Side-chain replacements in a nanobody against plasmid maintenance system killer protein

The target was the bacterial plasmid maintenance system killer protein.

Target sequence: MNTKKVVITNKAIKDIKSLPKHIIINLRTWIATVNKIGLVNTRKLKGYHDEPLQGNRKGQRSVRLNKAYRAIYKQYDNGDIELSYIEVIEVNKHKY

Starting nanobody (numbered sequentially, not by an antibody scheme): QVQLVESGGGSVQAGGSLRLSCAASGQISSFNAVGWFRQAPGKEREGVAALNLVFGETYYADSVKGRFTVSLDNAKNTVYLQMNSLKPEDTALYYCAAKSGRTSYEFEASDANYWGQGTQVTVSA

The predicted pose of the binder on its target:
Amino acid sequence: MNTKKVVITNKAIKDIKSLPKHIIINLRTWIATVNKIGLVNTRKLKGYHDEPLQGNRKGQRSVRLNKAYRAIYKQYDNGDIELSYIEVIEVNKHKY
Amino acid sequence: QVQLVESGGGSVQAGGSLRLSCAASGQISSFNAVGWFRQAPGKEREGVAALNLVFGETYYADSVKGRFTVSLDNAKNTVYLQMNSLKPEDTALYYCAAKSGRTSYEFEASDANYWGQGTQVTVSA
Repeated sequence: MNTKKVVITNKAIKDIKSLPKHIIINLRTWIATVNKIGLVNTRKLKGYHDEPLQGNRKGQRSVRLNKAYRAIYKQYDNGDIELSYIEVIEVNKHKY
Repeated sequence: QVQLVESGGGSVQAGGSLRLSCAASGQISSFNAVGWFRQAPGKEREGVAALNLVFGETYYADSVKGRFTVSLDNAKNTVYLQMNSLKPEDTALYYCAAKSGRTSYEFEASDANYWGQGTQVTVSA
């Protein structure tokens, strides 16, 4: 139950620096919310769609930043959160 | 190899102003944060002001809010600390610091990868 720190990987830093400004703002809002009320309570907020990942990414989670982007993170046993990378939510290309 | 070189320190009467500069040998935009720390004799080093370059935020210690302003001039590759309404307790050795690579969201002294040599600020009563 210790105070949490959000650790940002080299990959995530590169991803963040290339994001549109409004997505960066949404990410900052999520980090601030986690710092204020904790990760467990933040997951209860409907708009974030915080979900576990499956398969070869099992153990990681995603939080939605908007309809186009999500942040991939994991939580360590000490309560720290690691932002691993930001990815575009996959678009269905074959609908054309 | 990145070098940080501070300048602009000196002696000033209480209520006065100084502007510190930190010139970087590498592109400042490649860092995750840049900022200013200070250490007075017999005290631990403390954070003064910082620019978070990943998220575009500024941070100030409570003791300097409203009096100090940190800024960046990308064209000159230089970080500034404008210090107004100086007080005797602002007397310290001021360091420019920067971090890159994997890091926490906040800029703490233990995160810094690069340090300047420091510039002395002395504020007389």

All structures and outcomes here came from model predictions, not from experiments.

The first mutant combined G101S and R102N in the nanobody's CDR3, and it came out behind the starting design in the prediction. G101 had grazed target N10 and I13, while R102 had rested on target V7 and T9, made a backbone hydrogen bond to N10 and formed a salt bridge with E82. The mutant could not be placed reliably. Crowding at 101 or the loss of the long side chain at 102 could each have been responsible.

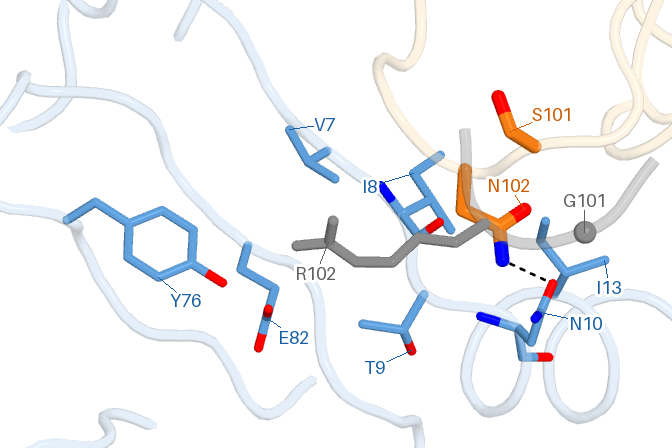
G101S and R102N near target V7, T9, N10, I13 and E82, with old side chains gray, new ones orange and target residues blue. These views use one predicted model apiece and draw its polar contacts as dashes; the description keeps to bonds found in a majority of the models.

Pairing N32I in CDR1 with F55D in CDR2, again on the starting design, was strongly disfavored by the calculation. N32 had leaned on target I13, and F55 had nestled among target I8, I16, I24, L27, R28 and I31, a largely hydrophobic, mostly helical patch. No dependable pose remained. Burying a carboxylate there was probably costly, although N32I may have contributed.

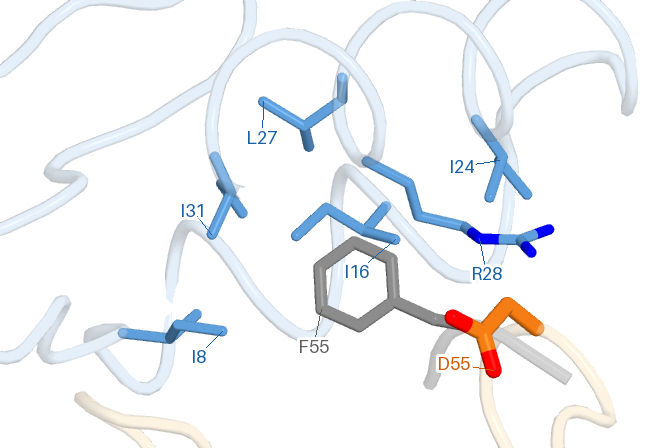
F55D laid onto the earlier design's pose, among target I8, I16, I24, L27, R28 and I31.

G101L alone came out far behind, and the model found no convincing complex. Glycine had sat close to target N10 and I13, so leucine may have lacked room, or the loop may have needed a backbone shape that glycine adopts more easily.

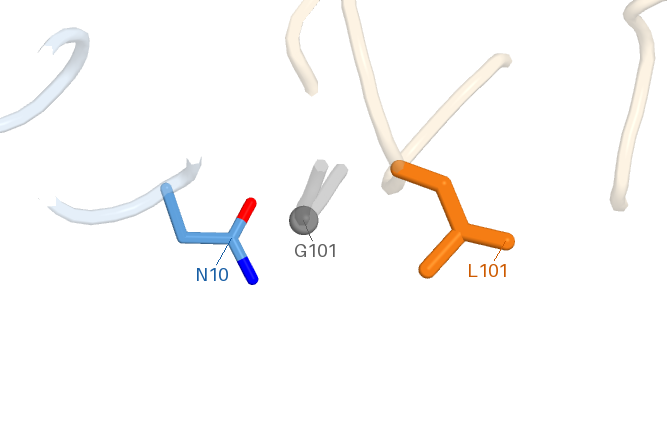
G101L beside target N10.

The calculation heavily disfavored F55W. Where phenylalanine had fitted the target's hydrophobic patch, tryptophan left the placement uncertain. Both are aromatic, which suggested that the larger ring's size or shape was the problem.

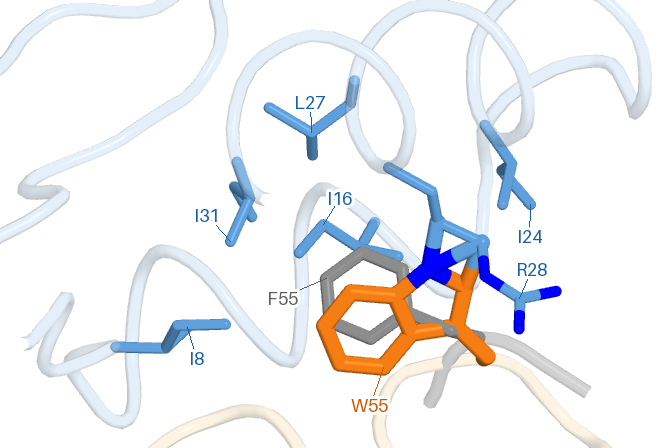
F55W among target I8, I16, I24, L27, R28 and I31.

With E106R in CDR3, the next mutant came out far ahead and became the parent sequence. Glutamate had only brushed target K5, whereas arginine lay against the helix residue N35 and hydrogen bonded to it. Elsewhere, binder F55 gained a backbone hydrogen bond to target R28 and binder Y105 reached target A32, although binder R102 lost touch with target V7. Arginine's reach and hydrogen-bond donors plausibly gave the loop an extra anchor.

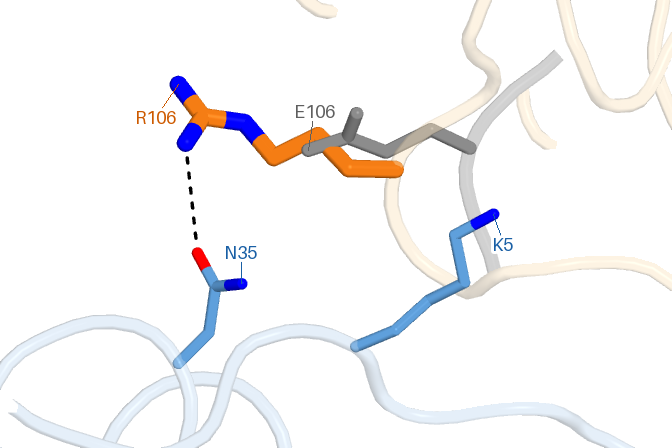
E106R with target K5 and N35.

F55L came out about level with this new parent sequence and was not kept. Leucine held on to target I8, L27 and R28 but gave up I16, I24 and I31. Meanwhile binder G56 added a backbone hydrogen bond to target R28, and binder Y105 settled against target V6, perhaps compensating for the smaller hydrophobic side chain.

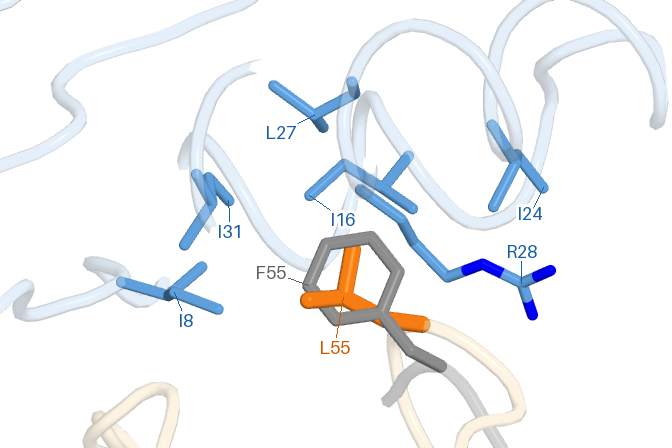
F55L among target I8, I16, I24, L27, R28 and I31.

The R102Y mutant fell far behind in the prediction. Tyrosine covered target V7 and T9 and kept the backbone bond to N10, but the salt bridge to E82 disappeared. Binder Y105 also left target A32, and binder R106 lost its hydrogen bond to target N35. The bulky ring may therefore have shifted the loop, with costs beyond the missing charge.

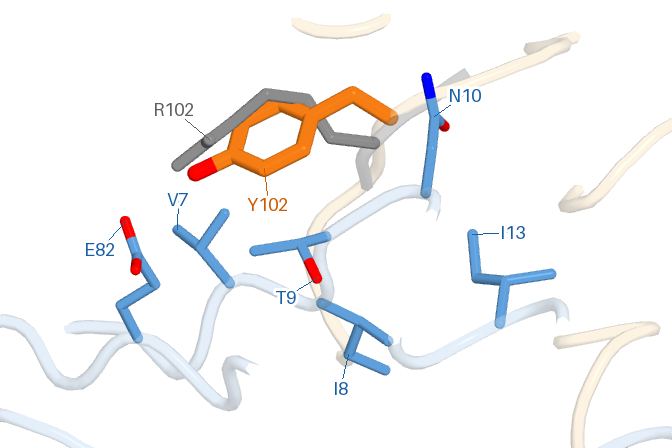
R102Y near target V7, T9, N10 and E82.

E57D in CDR2 was neither favored nor disfavored, so E57 stayed. Aspartate preserved both the contact and the salt bridge with target R28, suggesting that this flexible arginine could meet an acid of either length.

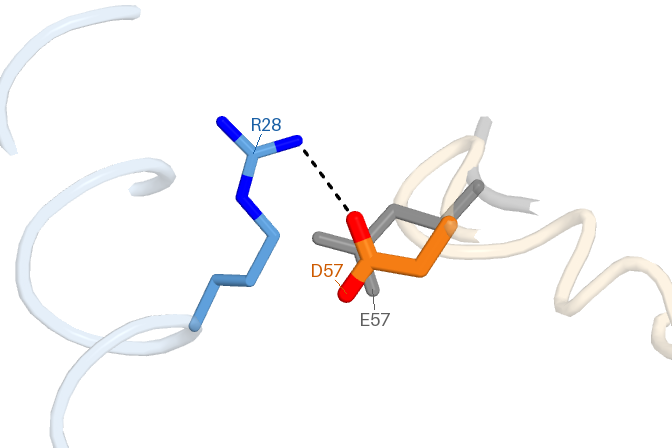
E57D beside target R28.

S100G in CDR3 left the prediction essentially unchanged and was not carried forward. Neither residue made lasting contact with the target.

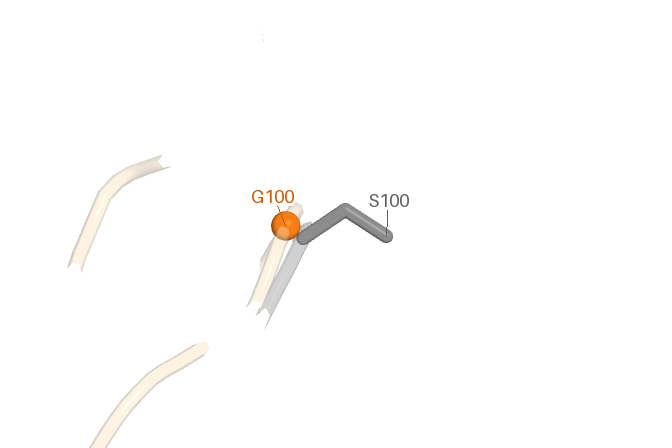
S100G, with no target residue close enough to be drawn.

F55W, now in the parent sequence carrying R106, came out far behind. Phenylalanine's hydrophobic contacts and backbone bond to target R28 gave way to an uncertain pose. The added anchor on target N35 apparently could not make up for the larger ring.

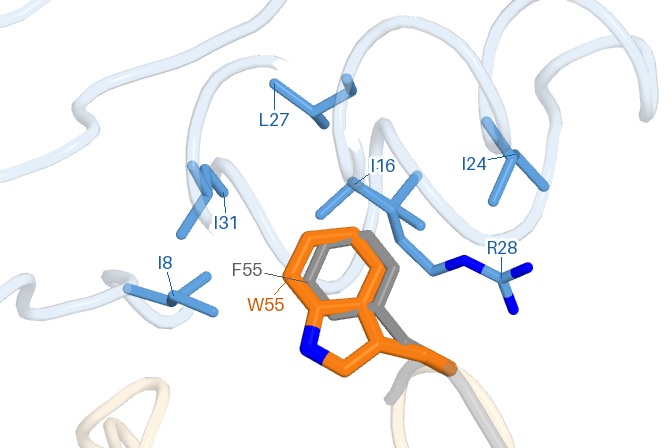
F55W in the R106 background, among target I8, I16, I24, L27, R28 and I31.

The replacement G101I was strongly disfavored and produced no trustworthy pose. As with leucine, a bulky side chain seemed incompatible with the loop's close approach to target N10 and I13.

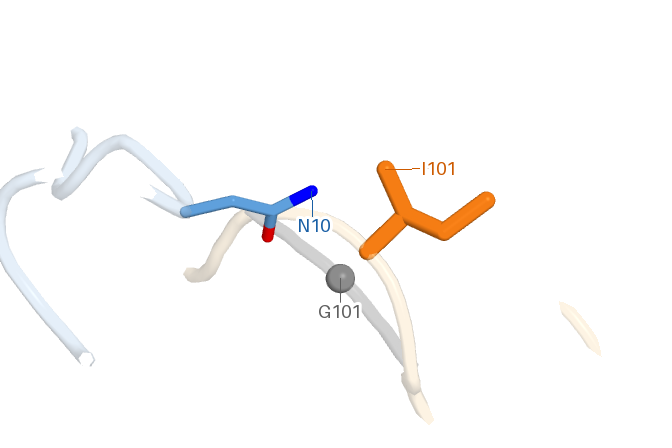
G101I beside target N10.

Together, R102K and S104A came out ahead, and both entered the parent sequence. Lysine retained the contact with target T9 and the backbone bond to N10 and regained V7, but made no salt bridge with E82, so that bridge was evidently dispensable here. At binder position 104, serine's contact with target K5 became alanine's light touch on K5, V6 and V7. The loop may have fitted the target strand better, but neither replacement was tested alone.

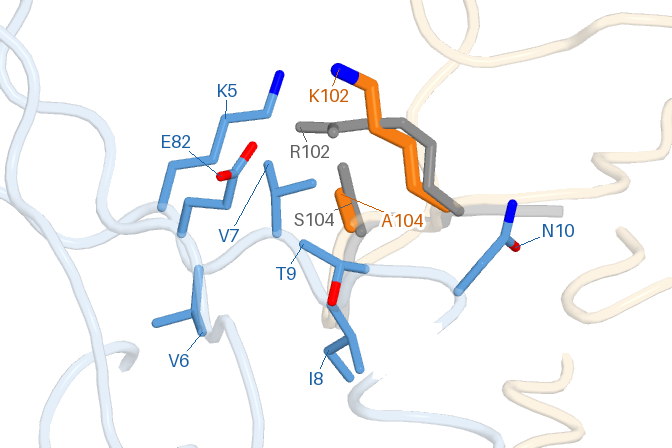
R102K and S104A along target K5 through N10, with E82.

On its own, F55D came out far behind the updated parent sequence. The ring's contacts across the hydrophobic patch were replaced by no credible arrangement at all. Aspartate was thus enough to spoil the prediction without N32I, probably because a charge is poorly accommodated among leucine and isoleucine side chains.

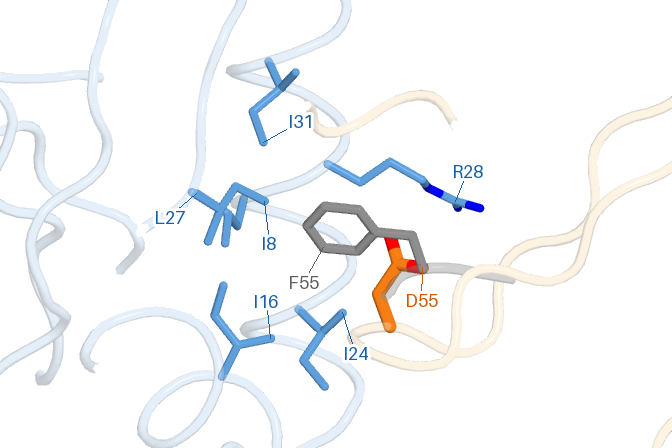
F55D among target I8, I16, I24, L27, R28 and I31.

The calculation strongly disfavored T103D in CDR3. Threonine had formed a backbone-to-backbone hydrogen bond with target I8, and the mutant could not be positioned with any certainty. Aspartate has the same backbone groups, so its charged side chain beside the nonpolar I8 was a likely cause.

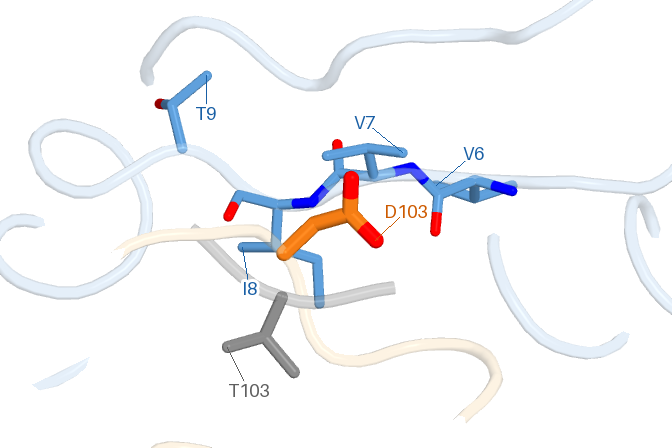
T103D laid onto the earlier design's pose, beside target V6, V7, I8 and T9.

A mutant carrying K102D and Y105P finished far behind. D102 still touched target T9 and hydrogen bonded to the backbone of N10, but lost V7. Y105 had paired its backbone with target V6 and lain against I31, A32 and N35, whereas proline contacted only I8. Proline lacks both a backbone NH and tyrosine's reach, which could explain those losses, though the two replacements were not separated.

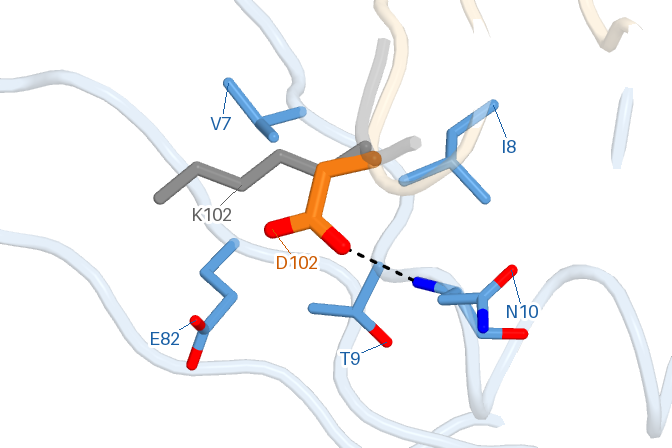
K102D near target V7, I8, T9, N10 and E82.

T103I was favored by the calculation and joined the parent sequence. Isoleucine kept the backbone pairing with target I8 and added packing against that residue. It is beta-branched like threonine, so it probably preserved the extended backbone while offering I8 a more hydrophobic neighbor.

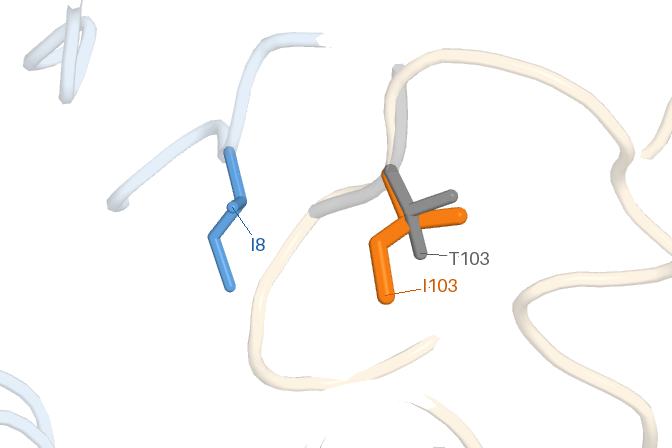
T103I beside target I8.

S110E in CDR3 came out roughly even and was left out. Serine had made no persistent contact, and glutamate only skimmed target K5 without forming a salt bridge.

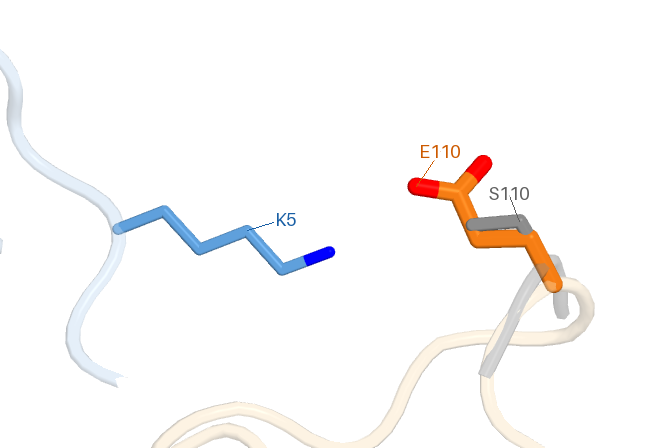
S110E beside target K5.

The best design carried R102K, T103I, S104A and E106R. It came out far ahead of the starting nanobody in the prediction, with a confidently modelled interface.

Its sequence: QVQLVESGGGSVQAGGSLRLSCAASGQISSFNAVGWFRQAPGKEREGVAALNLVFGETYYADSVKGRFTVSLDNAKNTVYLQMNSLKPEDTALYYCAAKSGKIAYRFEASDANYWGQGTQVTVSA

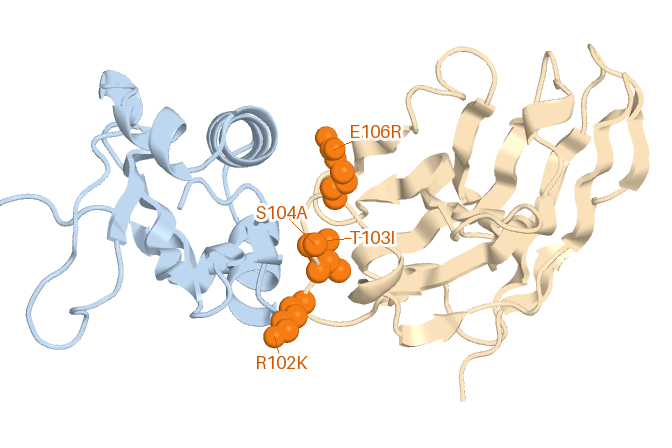
The whole final complex, with the target pale blue, the binder pale orange and side chains that differ from the start as orange spheres.

Overall, the predictions favored a binder that filled the target's hydrophobic patch from CDR2 and ran CDR3 along the target's V6 to I8 strand. Binder position 55 suited phenylalanine or leucine, with V54 and N32 covering the nearby target I13 and I16, and either acid at 57 facing target R28. In CDR3, the favored pattern was glycine at 101, lysine at 102 together with alanine at 104, and backbone pairing through a hydrophobic I103 and an aromatic Y105. Arginine at 106, reaching target N35, gave the largest predicted gain. Binder E108 and D111 formed salt bridges with target K5 in the final model, but were never varied.

The predictions argued against tryptophan or aspartate at binder position 55, bulky residues at 101, tyrosine at 102 and aspartate at 103. They also disfavored G101S combined with R102N, and K102D combined with Y105P. The replacements tried at 100 and 110, which scarcely met the target, made little difference.